Side-chain requirements for a nanobody against a Saganbacteria plasmid stabilization protein

A site that mixes exposed hydrophobic side chains with charges of both signs requires a binder to cover nonpolar surface without leaving the neighboring charges unpaired. The plasmid stabilization protein from Saganbacteria posed this problem, with phenylalanines and aliphatic residues lying among basic and acidic helical side chains. All structures were predicted, and each binding outcome came from a calculation on the modelled interface rather than from measurement.

Target sequence: MIYFFKPSFKRLFKKLQALKRDQVLEAIEALKIVLESKKSIEGLGLKLLSNNIWEIRSSLKDRIIFTFDDEIITFVLVGNHDEVKRYLKNL

Starting nanobody: QVQLQESGGGLVQAGGSLRLSCAAAGRTFSLYLMGWFRQAPGKEREFVGTMERLGGRTYYADSVKGRFIISRDNAKNTVYLQMNSLKPEDTAVYYCAADELPVFREEQIDYWGQGTQVTVSS

Predicted structure:
């Protein structure tokens, strides 16, 4: 697996409070375990949204959006329900 | 918002050891990845090794495995590179690197030190 972070993701991540940053990092680590070891992880909320666009949860309200294509994972966005919905509309 | 300062470079004979330090200042508790790259004269900068905050996982280039050891002191916001069994091929400028995310790609790393010269004489 090759992991990339778009500038959009890094910008949003840097604006998060410390607790939320830690939750995002833990969710990314859990995703890496799922993808590389094929073990399930409870509470991750891995969900296909469209074609190659996926979601996991970092908390009850926050989500991480990434694309997954040909062993390449690209993190695009971290945000709440409304922010994710807005992103999907602009596809 | 993060500044990195390397120290500990110098001249050492082949077979010797050297320890590099990299102190971080600024918003340092947010640093997830800390590590080292190096660049020999006339060559592209290459990965040496990194250490993640969560799980303490380390990653090393094949050329340094078993000889170099990365350690981290989170209380001092400092990463170390213990270089053992040094070879002339290890001669390079060593750069401290850090990021707030678990990146492995040089082009995605946000924070870099200015470099410290390591010269290994035969």
């Amino acid at each position: 697996m090759i992991y990339f972070f778009k500038p959009s993701f890094k910008r949003l991540f840097k604006k998060l409070q410390a607790l939320k940053r830690d939750q995002v990092l833990e969710a990314i680590e859990a995703l890496k375990i799922v993808l590389e070891s094929k073990k399930s992880i409870e509470g991750l909320g891995l969900k296909l949204l469209s074609n190659n666009i996926w979601e996991i949860r970092s908390s009850l309200k926050d989500r991480i959006i990434f694309t997954f294509d040909d062993e390449i994972i690209t993190f695009v966005l971290v945000g709440n329900h409304d922010e994710v919905k807005r992103y999907l509309k602009n596809l | 918002q993060v500044q990195l300062q390397e120290s500990g470079g110098g001249l050492v004979q082949a077979g010797g050891s050297l320890r590099l330090s990299c102190a971080a200042a600024g918003r340092t508790f947010s640093l997830y990845l800390m590590g080292w790259f190096r660049q020999a004269p006339g060559k592209e900068r290459e990965f040496v090794g990194t250490m993640e905050r969560l799980g303490g996982r380390t990653y090393y280039a094949d050329s340094v495995k078993g000889r170099f050891i990365i350690s981290r002191d989170n209380a001092k916001n400092t990463v170390y590179l213990q270089m053992n069994s040094l070879k002339p091929e290890d001669t390079a400028v060593y750069y401290c690197a850090a990021d707030e995310l678990p990146v492995f790609r040089e082009e995605q790393i946000d924070y870099w030190g200015q470099g410290t010269q390591v010269t290994v004489s035969s």

Residues were numbered sequentially along each chain, without an antibody scheme. In the starting model, L101 of the binder's CDR3 lay against target F5, F9, K10 and F13, while binder D99 and D110 paired with target lysines. CDR2 faced target D22, L25, E26, E29 and K32, and CDR1 lay beside target R21 and L25. Each candidate derived from the best design so far, called the parent, and was compared with it.

Y32D in CDR1 was computed to be strongly favorable and was carried forward. Aspartate, like tyrosine, touched target L25, while binder L54 gained contact with target E29 and binder R57 with target K32. The smaller residue may have let CDR2 settle closer.

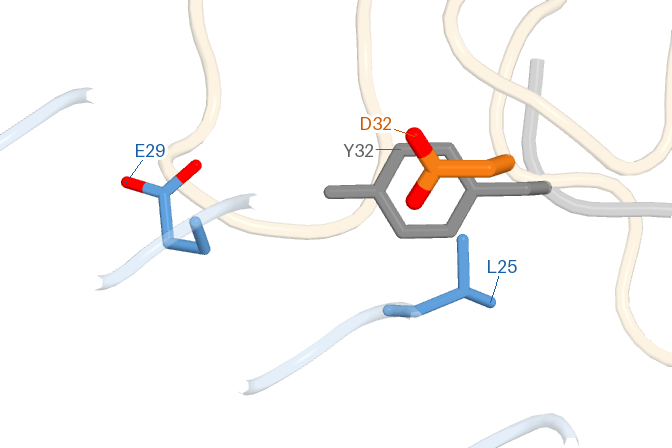
Y32D beside target L25 and E29, with the old side chain gray, the new one orange and target residues blue. Dashes in these pictures mark polar contacts in a single prediction; the text follows the consensus of the predictions, so the two can differ.

The combination of F29V, D32L and V103F was strongly disfavored by the calculation. In the parent, F29 met target A18, D32 met target L25, and V103 grazed target F5 and K10. The candidate could not be placed reliably, and no single substitution could be blamed.

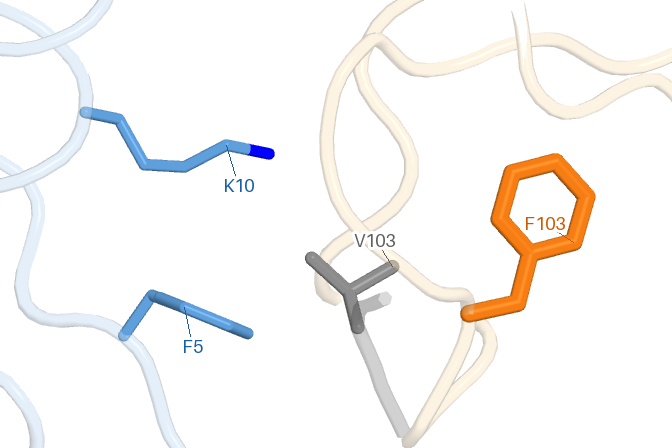
V103F near target F5 and K10.

With L54I, E100D and R105I, predicted binding was improved, and all three entered the parent. I54 kept the contacts with target L25, E26 and E29, and I105 remained against target F4, a suitable partner for a nonpolar side chain. D100 still touched target F13 and added a salt bridge to target R21, while binder R57 gained packing against target E29. The individual contributions were not separated here.

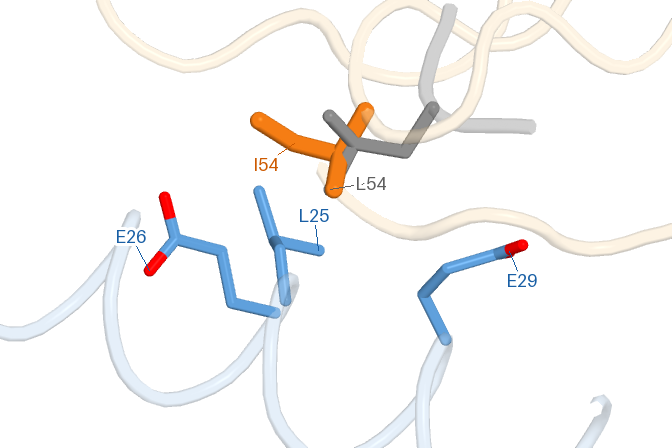
L54I with target L25, E26 and E29.

Together, D99G, L101Q and P102Y were predicted to be severely damaging. They removed the acid paired with target K10, put a polar amide in place of the leucine among the target phenylalanines, and replaced the proline resting on target F5 and L25. Any of these might explain why no dependable complex emerged.

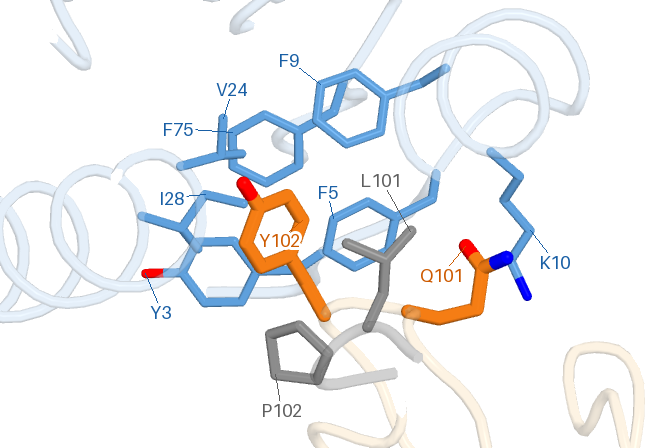
L101Q and P102Y, laid onto the parent's pose, near target F5, F9, K10 and I28.

The reversion I54L greatly reduced predicted binding. Leucine retained target L25 and E26, but neither it nor binder R57 packed against target E29. In this background, the β-branched isoleucine apparently fitted the helix better than its equally hydrophobic isomer.

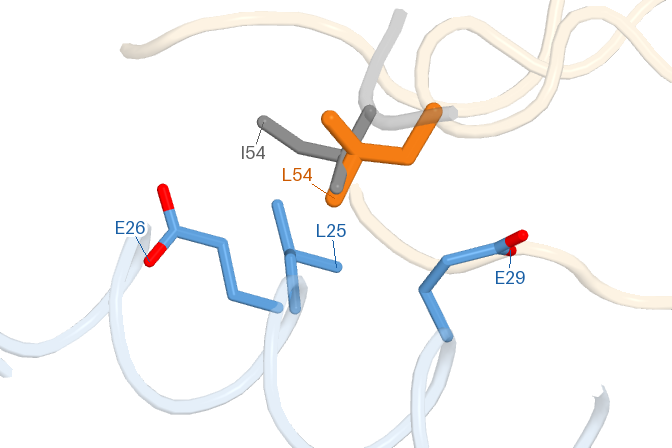
I54L with target L25, E26 and E29.

A candidate carrying S30D, D100E and V103Y was computed to be highly unfavorable. D30 formed a salt bridge with target R21, which serine had simply touched. E100 left target F13 and R21 to pair with target K14, and Y103 added target K10 to valine's contact with target F5. New salt bridges thus did not guarantee a better interface.

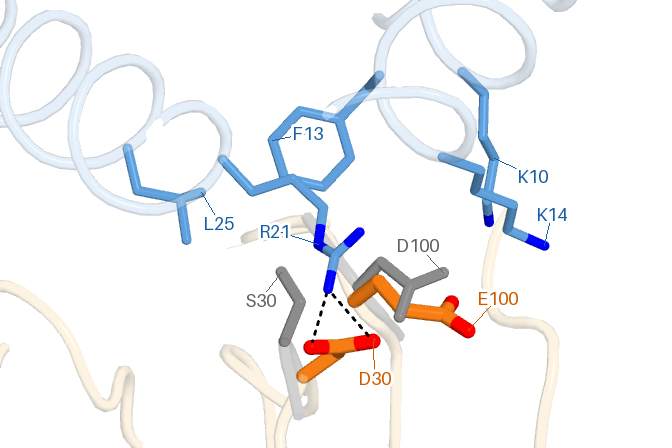
D100E and S30D near target F13, K14 and R21.

R57K was disfavored by the calculation. Arginine had lain against target E29 and K32 and formed salt bridges with target E29 and E36, whereas lysine held no persistent contact. The reach and broad hydrogen-bonding surface of the guanidinium group probably mattered beyond its charge.

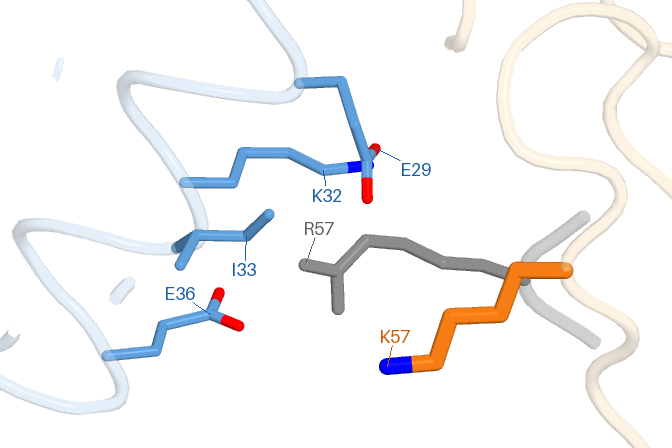
R57K near target E29, K32, I33 and E36.

Predicted binding was sharply reduced by F29V, D32Y and G55R in combination. The parent's F29 had rested on target A18 and R21, its D32 on target L25, and its G55 only lightly on target E29. The candidate's placement was too uncertain for new contacts to be assigned.

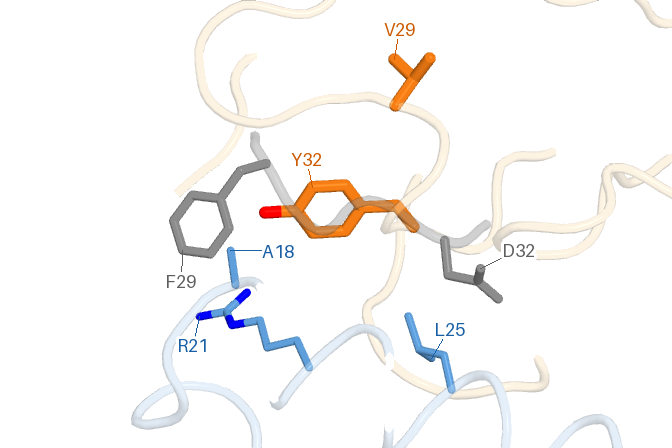
F29V and D32Y, laid onto the parent's pose, near target A18, R21 and L25.

F29Y left predicted binding essentially unchanged and was not retained. Tyrosine kept target R21 but lost target A18, and the salt bridge from binder D100 to target R21 disappeared. Neither lost contact therefore seemed indispensable.

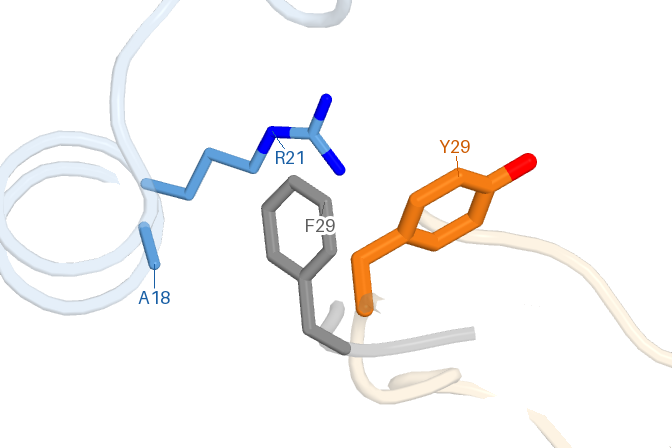
F29Y beside target A18 and R21.

L101A was predicted to be severely damaging. Leucine had touched target F5, F9, K10 and F13, and with alanine no reliable binding mode was found. A methyl group was presumably too small to fill this largely aromatic site.

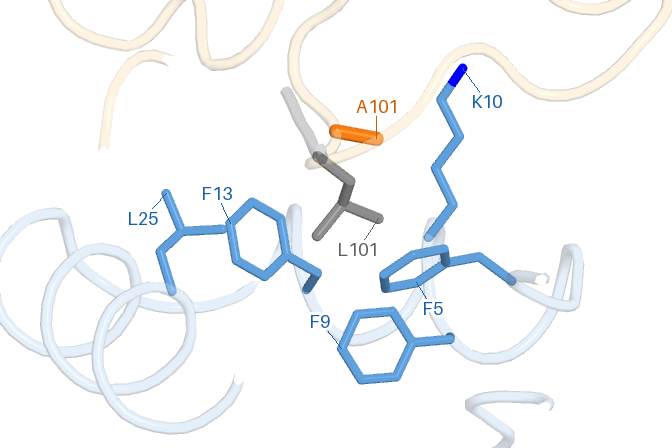
L101A among target F5, F9, K10 and F13.

The calculation strongly disfavored G55R. Arginine pressed against target E29, which glycine had only brushed, but binder R57 lost its packing on target E29 and K32. Despite its complementary charge, the added side chain appeared to crowd its neighbor.

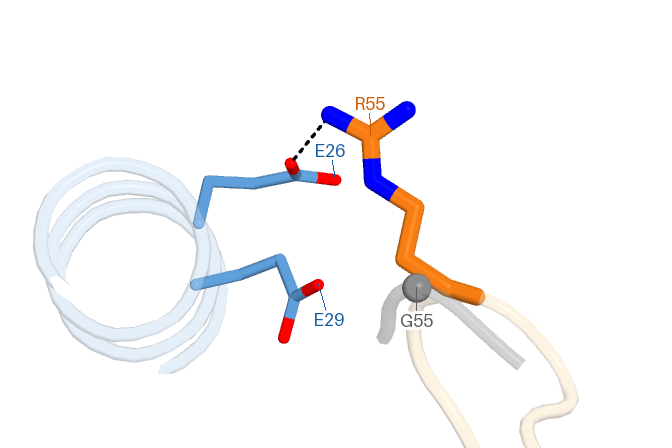
G55R near target E26 and E29.

D110Y was computed to be highly unfavorable. Aspartate had formed salt bridges with target K10 and K14, which a neutral, bulky ring could not reproduce. That loss was a plausible reason why the candidate had no well-defined position on the target.

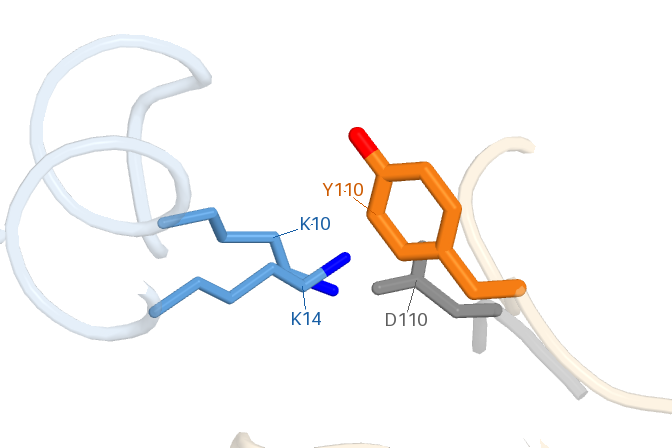
D110Y, laid onto the parent's pose, near target K10 and K14.

With P102S, predicted binding was reduced. Proline had rested on target F5 and L25, whereas serine only skimmed target F5 and K32, and binder R57 again lost its packing. Proline probably supplied both nonpolar surface and restraint of the loop.

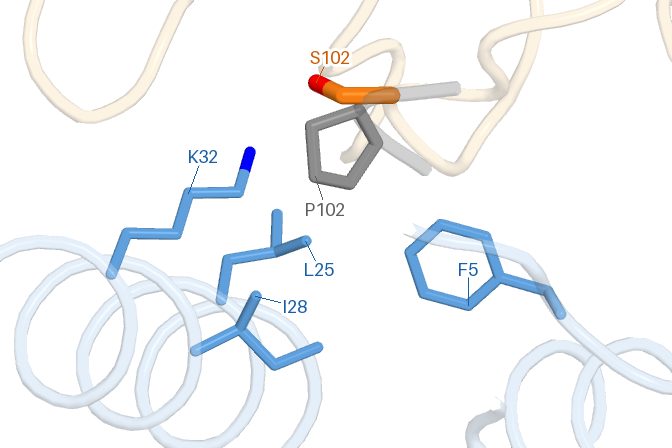
P102S near target F5, L25, I28 and K32.

G55L was predicted to be highly damaging. Leucine made fuller contact with target E29 than glycine had, but binder R57 lost its contact with target K32. Since charged and nonpolar replacements fared alike, the likely cause was added bulk or the loss of glycine's backbone freedom.

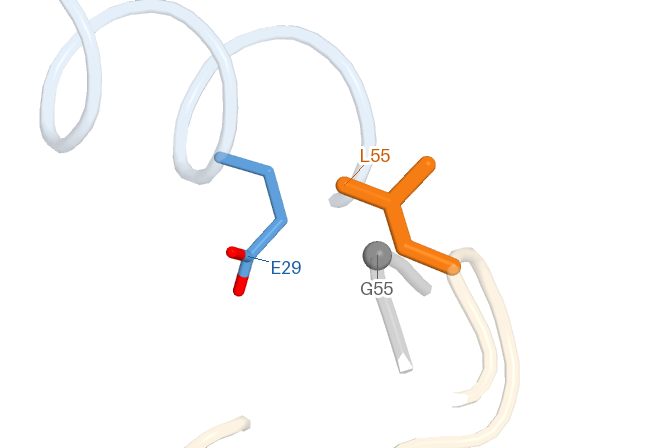
G55L beside target E29.

The set D32Y, I54L and I105E was strongly disfavored by the calculation. Y32 kept target L25, reached target F5 and hydrogen-bonded to target K32, while L54 retained isoleucine's partners. E105 exchanged packing on target F4 for a salt bridge to target K6. Elsewhere, binder F29 lost target A18, binder R57 lost packing on target E29, and binder D100 no longer paired with target R21. The outcome agreed with the earlier single substitutions at positions 32 and 54, leaving the effect of I105E unresolved.

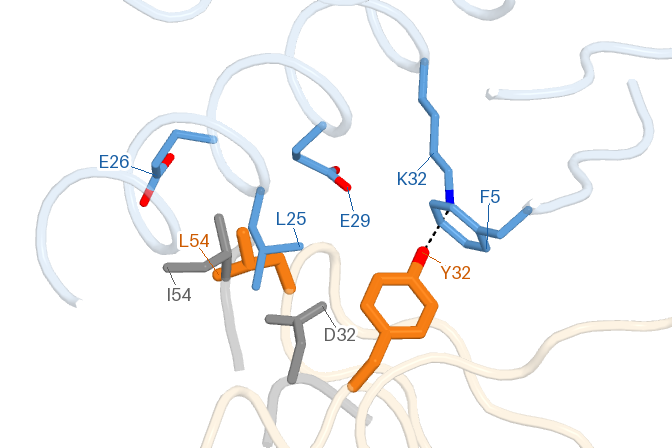
I54L and D32Y near target F5, L25, E26, E29 and K32.

L101M greatly reduced predicted binding. No trustworthy arrangement replaced leucine's contacts with target F5, F9, K10 and F13. Taken with the alanine result, this suggested that the site needed leucine's branched shape as well as its hydrophobic volume.

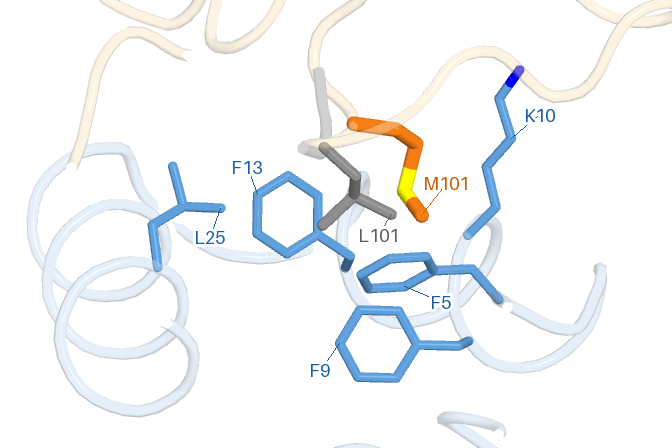
L101M among target F5, F9, K10 and F13.

F104K in CDR3 was predicted to be advantageous and was retained. Neither phenylalanine nor lysine touched the target consistently, so the contacts did not explain the gain.

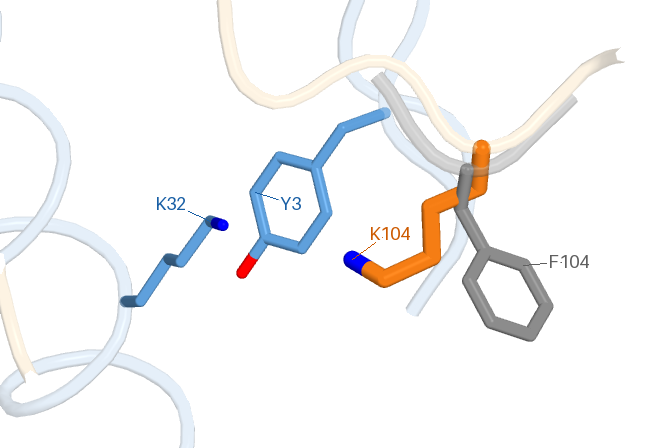
F104K with target Y3 and K32.

The best design overall carried Y32D, L54I, E100D, F104K and R105I. Its interface was modelled with confidence, and its predicted binding was greatly improved over the start.

Final sequence: QVQLQESGGGLVQAGGSLRLSCAAAGRTFSLDLMGWFRQAPGKEREFVGTMERIGGRTYYADSVKGRFIISRDNAKNTVYLQMNSLKPEDTAVYYCAADDLPVKIEEQIDYWGQGTQVTVSS

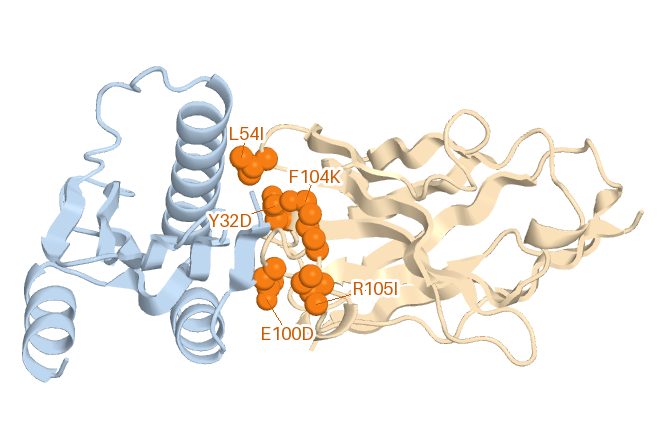
The whole final complex, with the target pale blue, the binder pale orange and side chains that differ from the start as orange spheres.

Overall, the predictions favored a binder that met the target's aromatic patch with leucine at 101 and proline at 102, and its K10 and K14 with aspartate at 110. Along the target helix bearing E29, they favored binder isoleucine at 54, glycine at 55 and arginine at 57. Aspartate was preferred to tyrosine at binder position 32, and lysine to phenylalanine at 104. Binder D99 and D100 supplied further salt bridges and I105 covered target F4, although none was tested alone. The calculations argued against bulk at 55, against losing the acid at 110, and against even conservative substitutions at 54, 57 and 101, where side-chain shape appeared to matter beyond charge or hydrophobicity.